The surface covered by this antibody Fv, on a bacterial YdhG-like domain-containing protein, spans strands, helices and the loops beside them, mixing tyrosines and methionines with charged side chains. All structures and effects on binding described here are computed, and none is measured experimentally.

Target sequence: MPSTVEEYLESLPEDRRGIVSELRRVILDNLPEGYEEGFQYGMIGYYIPLQRYPATYNKQALSYVALASQKNHLSLYLMGVYANPGGEVEFRDRWAATGKKLDMGKSCVRFRKLEDLPLDLIAETVAGVSVDDYIARYESSRSR

Starting Fv: VH: EVTLKESGPALVKPTQTLTLTCTFSGFSESLDMIAAGWIRQPPGKALEWLANILAPNLPIYNPSLKNRLTISKDTSKNQVVLTMTNMDPVDTATYYCARISDDGLDVWGQGTMVTVSS VL: DIQMTQSPSSLSASVGDRVTITCLASEDIYNELAWYQQKPGKAPKLLIYAADNLESGVPSRFSGSGSGTDYTLTISSLQPEDFATYYCQQDLTSRYTFGGGTKVEIK

Predicted structure:
Amino acid sequence: MPSTVEEYLESLPEDRRGIVSELRRVILDNLPEGYEEGFQYGMIGYYIPLQRYPATYNKQALSYVALASQKNHLSLYLMGVYANPGGEVEFRDRWAATGKKLDMGKSCVRFRKLEDLPLDLIAETVAGVSVDDYIARYESSRSR
Amino acid sequence: EVTLKESGPALVKPTQTLTLTCTFSGFSESLDMIAAGWIRQPPGKALEWLANILAPNLPIYNPSLKNRLTISKDTSKNQVVLTMTNMDPVDTATYYCARISDDGLDVWGQGTMVTVSS
Amino acid sequence: DIQMTQSPSSLSASVGDRVTITCLASEDIYNELAWYQQKPGKAPKLLIYAADNLESGVPSRFSGSGSGTDYTLTISSLQPEDFATYYCQQDLTSRYTFGGGTKVEIK
Repeated sequence: MPSTVEEYLESLPEDRRGIVSELRRVILDNLPEGYEEGFQYGMIGYYIPLQRYPATYNKQALSYVALASQKNHLSLYLMGVYANPGGEVEFRDRWAATGKKLDMGKSCVRFRKLEDLPLDLIAETVAGVSVDDYIARYESSRSR
Repeated sequence: EVTLKESGPALVKPTQTLTLTCTFSGFSESLDMIAAGWIRQPPGKALEWLANILAPNLPIYNPSLKNRLTISKDTSKNQVVLTMTNMDPVDTATYYCARISDDGLDVWGQGTMVTVSS
Repeated sequence: DIQMTQSPSSLSASVGDRVTITCLASEDIYNELAWYQQKPGKAPKLLIYAADNLESGVPSRFSGSGSGTDYTLTISSLQPEDFATYYCQQDLTSRYTFGGGTKVEIK
């Protein structure tokens, strides 16, 4: 079982490693300040470190983005899309406007090749929620 | 074959906090990568969605329940846990857990009846 | 949130009848609609996902159709075991909403 992002990448077939590495670069280029990259939940994860925000329900770093190669597809998790009312609808509408087909499960976008993704929209989505805003949204869903 | 089983008290007094557990069996992947939800049904009435927990760790709640809900995973016990505060007789219902897949709510527990009365 | 309006609320039908149940979403749900069957005292059972895909093990007399905001469940020839309550549900958003249900009764 890999324990680092680099070990994970080395474990992938060459074609999958190329795709994951390119999408990793897009994510890192657009990730707001304060998120960290690491290996989380068996995936390349982008999260708020526990040092910054320890008050998650499971005492694990709060996930913002995750990227994985699965048996038959790749999965991109964009948690900021799901945290606000209407965020999923807005994301789907913007994706439709690109003319590309969206294959979206309950937690993730599924794809097989980079050409399936509107990379500009992905970049904007990754950039779209600051650490402070994401924490505030997480806390408001649990407000007293 | 994945199976789900709800457990918790059959009777709760008004104002108390309800804790329900959903135990997953028959799966090979980490519970962290499984999405799950809770749905309730008052006797003779329609289904009402309560909460989801998306993989890996994002809870989402029905806003009409005014943040009375907490959903979490306990991966060491293969359980998804729901708490609901300030129970009232109107919350009397059968409570179901279900697995969330691309196919929808594709595996359901048998349900557990919770009666809220003095 | 997305409202789901299901009609009719109940219907009476005979074995062999063609039954049609409709579900209207308050906004486009991009075919992210599921149908469930529930018999008394039992948990709901998934029948149709993504508007028109049959779940494994579901008889071919069940079919789903529709797009945009308008969706339909059809039972082409009603069988005795099909007398149950049916629910539609949008799963486009992570804040699920169910229709009010349609009870299918023996005429």

Numbering is sequential along each chain. Binder residues are marked VH or VL, and unmarked residues belong to the target. Each design is compared with its parent, the best design so far.

At the start, CDR-H1 and CDR-H2 lie against Tyr41, Met43, Tyr57, Met79 and Tyr82. CDR-H3 meets Lys106 and Arg110, while the VL loops follow the helix bearing Glu88, Arg92 and Asp93.

Design 1 makes VH Asp32Phe in CDR-H1 and ranks worse. The aspartate rests against Tyr41 in the parent. The mutant cannot be placed reliably on the target, so there are no new contacts to explain the result.

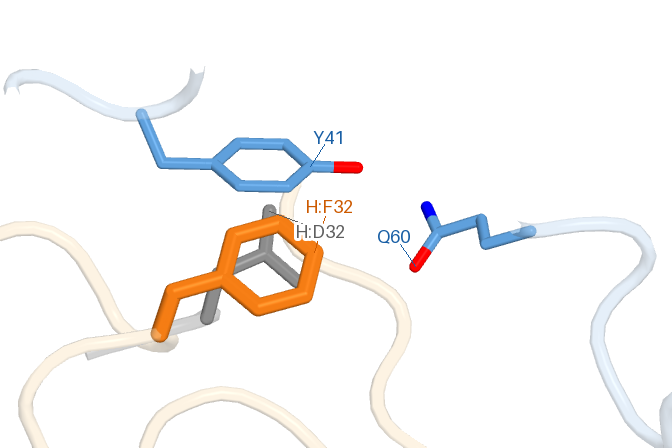
VH Asp32Phe near Tyr41 and Gln60, with the old side chain gray, the new one orange and target residues blue. The close-ups each come from a single predicted structure, whose polar contacts are dashed; the text goes by what most predictions agree on, which may be fewer bonds.

Design 2 combines VH Ile53Met and VH Tyr61Lys in CDR-H2, and the pair is predicted to be harmful. In the parent, the isoleucine touches Tyr57 and the tyrosine lies on Ser141. Again the modelled pose is uncertain, and neither mutation can be singled out. The starting Fv remains the parent.

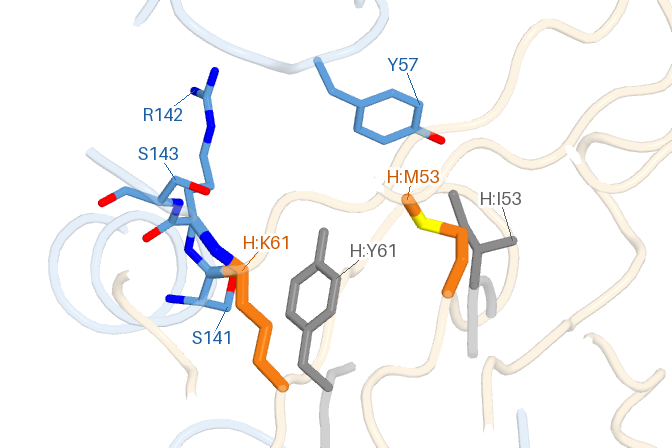
VH Ile53Met and VH Tyr61Lys, with target Tyr57, Ser141, Arg142 and Ser143.

Design 3 introduces VH Pro56Leu and VL Leu92Tyr, and predicted binding is stronger. Where the CDR-H2 proline meets only Tyr41, leucine also reaches Met43 and Tyr77, a patch suited to a nonpolar side chain. In CDR-L3, the tyrosine keeps the old contact with Arg92, adds a backbone hydrogen bond to it and touches Val89. VH Ala55 loses its backbone hydrogen bond to Ser107, but the wider packing plausibly outweighs that. Both mutations carry forward, their separate contributions unknown.

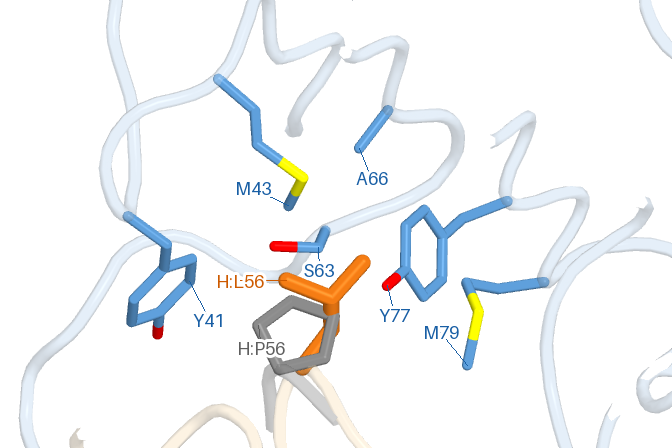
VH Pro56Leu among target Tyr41, Met43, Tyr77 and Met79.

Design 4, with VH Leu56Thr and VL Tyr30Phe, ranks about level with the parent. The smaller threonine holds on to Tyr77 alone, and removing the hydroxyl of VL Tyr30 removes its hydrogen bond to Asp93. The pose shifts, and new contacts, including a backbone hydrogen bond between VH Asp102 and Lys106, may compensate. Neither mutation is kept.

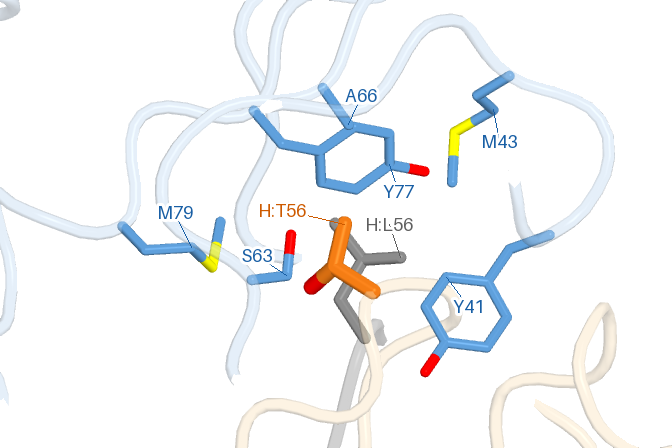
VH Leu56Thr with target Tyr41, Met43, Tyr77 and Met79.

Design 5 makes the single CDR-H3 mutation VH Asp102Phe, which is predicted to stabilize the complex greatly. The aspartate's salt bridge with Arg110 gives way to a ring lying against Asp103, Met104 and Arg110. Covering this stretch of strand probably pays more than the ion pair, and the mutation also takes a negative charge away from the neighborhood of Asp103. Elsewhere, VH Ala35 meets Lys106 and VH Ala55 regains its bond to Ser107. This becomes the parent.

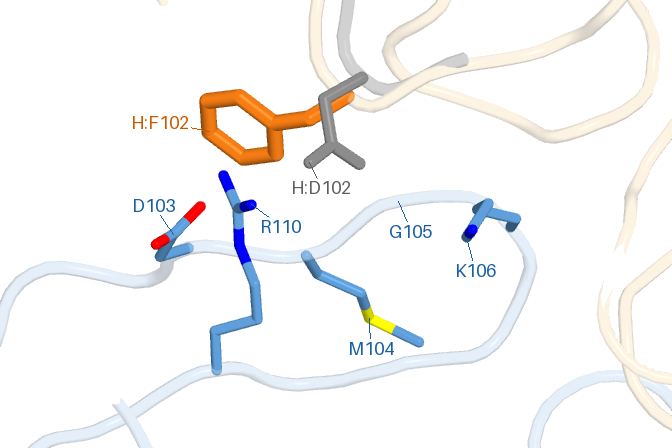
VH Asp102Phe beside target Asp103, Met104, Lys106 and Arg110.

Design 6 pairs VH Asp32Phe with VL Tyr30Asp, and the modelled interaction gets weaker. Phenylalanine touches Tyr41 as the aspartate does, but VH Leu56 loses that residue. VL Tyr30 only grazes Asp93 and Ala96, and its replacement finds no lasting partner. Disturbed packing around Tyr41 may contribute, and the pair is dropped.

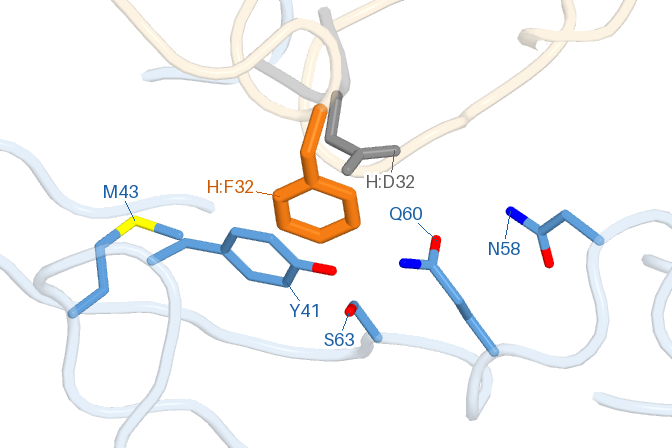
VH Asp32Phe with target Tyr41, Met43, Asn58 and Gln60.

Design 7 reverses a CDR-L1 charge with VL Glu32Arg and is predicted to destabilize the complex. The glutamate is only marginally in contact with Arg92. Arginine reaches Val89 but brings its positive charge close to Arg92, so repulsion is a likely cause. The glutamate stays.

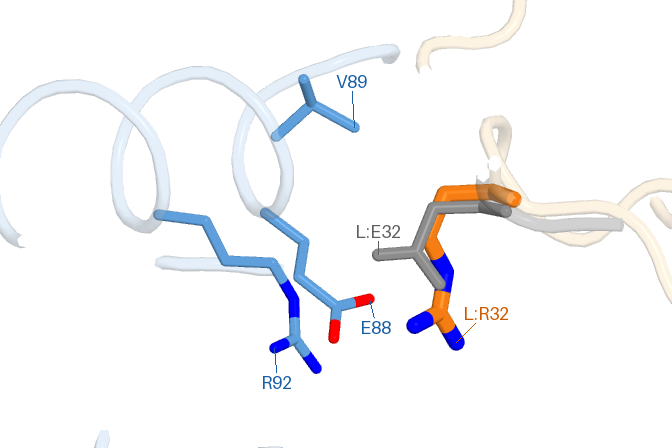
VL Glu32Arg near target Glu88, Val89 and Arg92, with the old binder overlaid on the new pose.

Design 8, VH Ile60Trp, ranks far worse. Either side chain contacts Tyr82, but with tryptophan present, VL Ser94 loses Tyr82 and VH Ala35 loses Lys106, although VH Ile100 picks up that lysine. The bulky indole may crowd a spot where both chains meet the target. Isoleucine is retained.

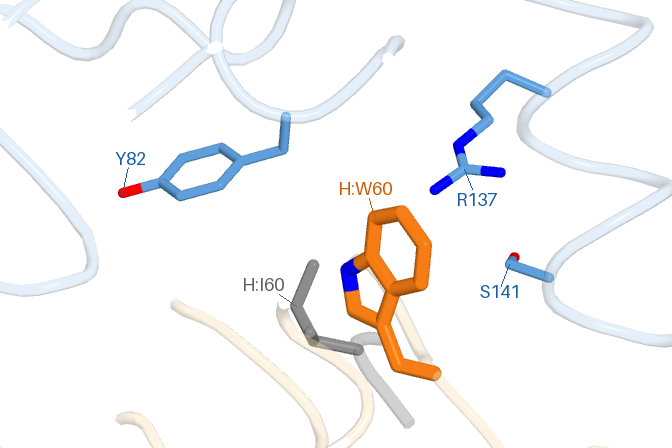
VH Ile60Trp beside target Tyr82, Arg137 and Ser141.

Design 9 puts VH Asp32Phe alone into the current parent, and predicted binding is much weaker. The ring takes over the aspartate's contact with Tyr41, while VH Met33 and VH Leu56 both lose theirs. Every design with this phenylalanine so far fares poorly, suggesting that it interferes with its neighbors' packing. The parent is unchanged.

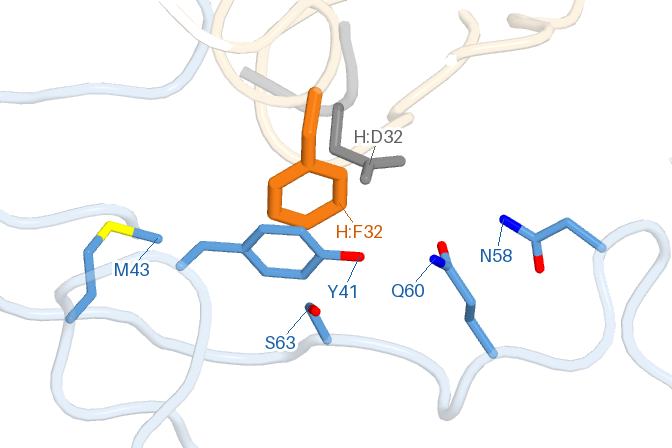
VH Asp32Phe near target Tyr41, Met43, Gln60 and Ser63.

Design 10 brings in VH Pro59Glu and VL Glu27Tyr, and the modelled interaction gets stronger. The proline merely brushes Arg137 and Ser141, whereas glutamate forms a salt bridge with Arg142, a hydrogen bond to Ser141 and a backbone hydrogen bond to Arg137. An acid is a natural match for this arginine-bearing helix. In CDR-L1, a faint contact with Val89 is replaced by a tyrosine that lies against Val89 and Asp93 and hydrogen bonds to the latter. VH Asp32 also gains hydrogen bonds to Tyr41 and Gln60, though VL Tyr92 lets go of Val89. Either mutation could drive the gain, and both join the parent.

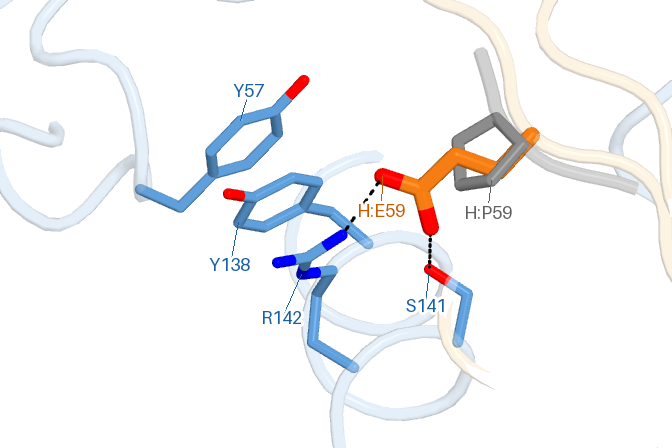
VH Pro59Glu with target Tyr57, Tyr138, Ser141 and Arg142.

Design 11 is the reversion VH Phe102Asp, which is predicted to be harmful. In this parent the ring contacts Met104, Gly105, Lys106, Cys108 and Arg110, while aspartate offers only the salt bridge to Arg110. The exchange has now been isolated in both directions, supporting the idea that packing matters more here than charge pairing. Phenylalanine stays.

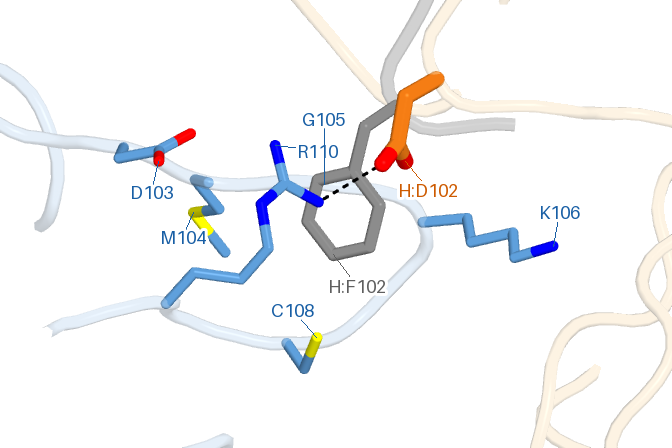
VH Phe102Asp among target Met104, Gly105, Lys106, Cys108 and Arg110.

Design 12 carries VH Leu56Val and VH Phe102Glu and is predicted to destabilize the complex severely. The shorter valine keeps Met43, Tyr77 and Met79 but misses Tyr41 and Ser63. Glutamate pairs with Arg110, touches His73 and makes a backbone hydrogen bond to Lys106, in place of the ring's broad packing. The pose shifts, and VH Met33 comes away from Met43 and Tyr77. New salt bridges from VL apparently do not repay the lost nonpolar contact, and both mutations are discarded.

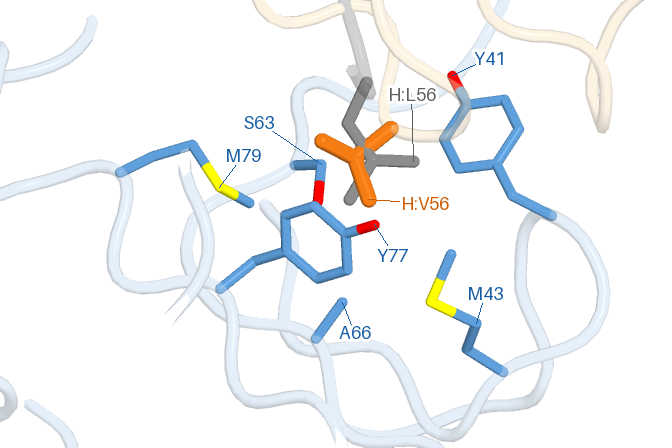
VH Leu56Val with target Tyr41, Met43, Ser63, Tyr77 and Met79.

Design 13 restores two starting residues through VL Tyr27Glu and VL Tyr92Leu, and it ranks worse. The glutamate scarcely reaches Val89, and the leucine preserves only the interactions with Arg92. Both tyrosines' hydrogen bonds to Asp93 disappear, which is a plausible cost because neither replacement side chain normally donates one. The tyrosines are kept.

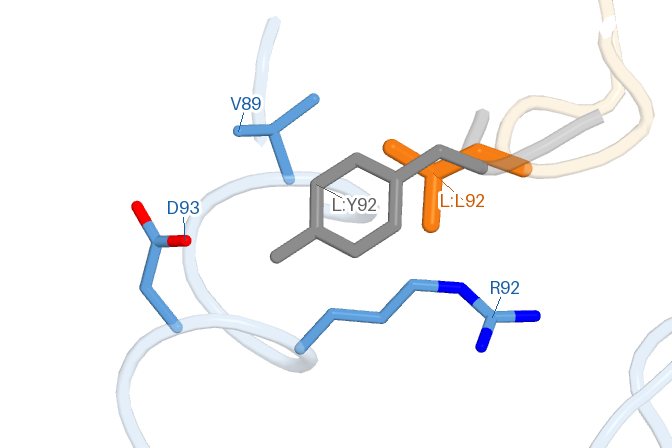
VL Tyr92Leu beside target Val89, Arg92 and Asp93.

Design 14 makes VL Thr93Lys in CDR-L3, and the modelled interaction gets far weaker. Threonine sits against Glu88. Despite its complementary charge, lysine forms no salt bridge there and lies on Val89 instead. VH Asp32 loses its hydrogen bond to Tyr41 and VH Leu54 loses Tyr82, but these changes do not fully explain so large an effect. Threonine remains.

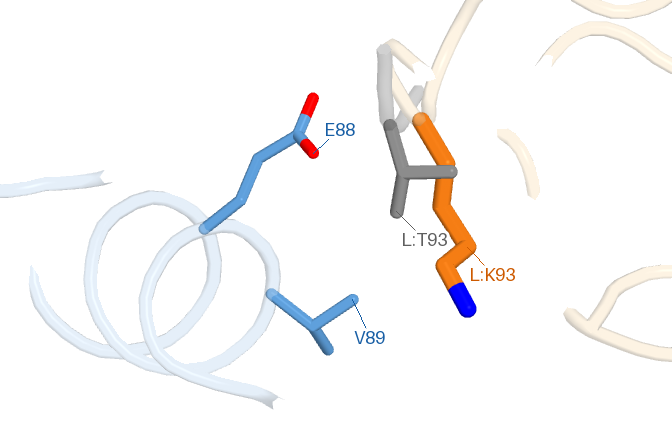
VL Thr93Lys near target Glu88 and Val89.

Design 15 combines VH Leu56Phe with VL Tyr92Leu and is predicted to be harmless, though no improvement. Phenylalanine keeps all the partners of VH Leu56 and adds Ala66, so the patch appears to have room for a ring. VL Leu92 again lacks the bonds to Asp93, but VL Tyr27 is still present and VL Tyr30 now bonds to that aspartate. Gains and losses may cancel, and the parent stands.

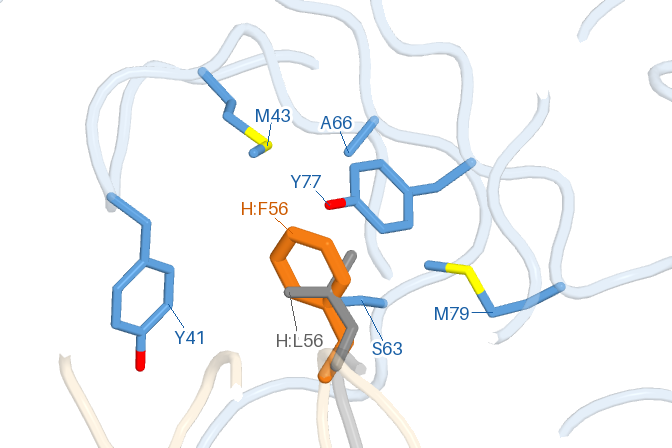
VH Leu56Phe among target Tyr41, Met43, Ala66, Tyr77 and Met79.

Design 16 enlarges two side chains with VH Ala55Val and VH Ile100Trp, leaving predicted binding about the same. Valine keeps the alanine's contacts with Tyr77 and Lys106 but loses the backbone hydrogen bond to Ser107. Tryptophan settles against Lys106, which the isoleucine hardly reaches. The trade may be roughly even, and neither mutation is adopted.

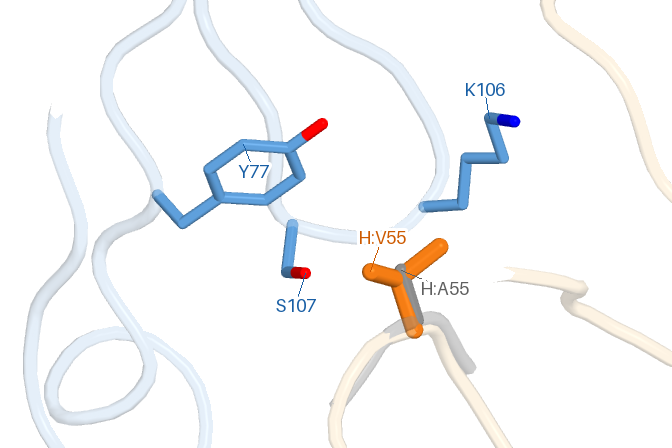
VH Ala55Val beside target Tyr77, Lys106 and Ser107.

The best overall is design 10, which ranks far better than the start and has a confidently predicted interface. It carries VH Pro56Leu, VH Pro59Glu, VH Asp102Phe, VL Glu27Tyr and VL Leu92Tyr.

Final Fv: VH: EVTLKESGPALVKPTQTLTLTCTFSGFSESLDMIAAGWIRQPPGKALEWLANILALNLEIYNPSLKNRLTISKDTSKNQVVLTMTNMDPVDTATYYCARISFDGLDVWGQGTMVTVSS VL: DIQMTQSPSSLSASVGDRVTITCLASYDIYNELAWYQQKPGKAPKLLIYAADNLESGVPSRFSGSGSGTDYTLTISSLQPEDFATYYCQQDYTSRYTFGGGTKVEIK

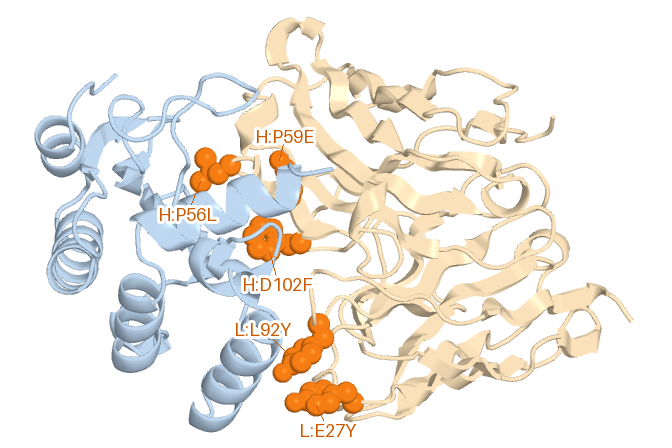
The whole final complex, with the target pale blue, the binder pale orange and side chains that differ from the start as orange spheres.

On this target, the predictions most clearly favor phenylalanine over an acid at VH 102, covering the surface from Met104 to Arg110. They also favor leucine at VH 56 against Tyr41, Met43, Tyr77 and Met79, glutamate at VH 59 facing Arg142, and tyrosines at VL 27 and VL 92 offering hydrogen bonds to Asp93. These four preferences rest on paired mutations, and designs with phenylalanine or threonine at VH 56 rank about as well as their parents.

Around those positions, the predictions favor keeping VH Asp32 by Tyr41, VH Ile60 by Tyr82 and VL Thr93 by Glu88. They argue against bulky rings at VH 32 and VH 60, lysine at VL 93, and a positive charge at VL 32 next to Arg92. In these models, a larger side chain is most promising where it reaches additional target surface while leaving its neighbors' contacts largely intact.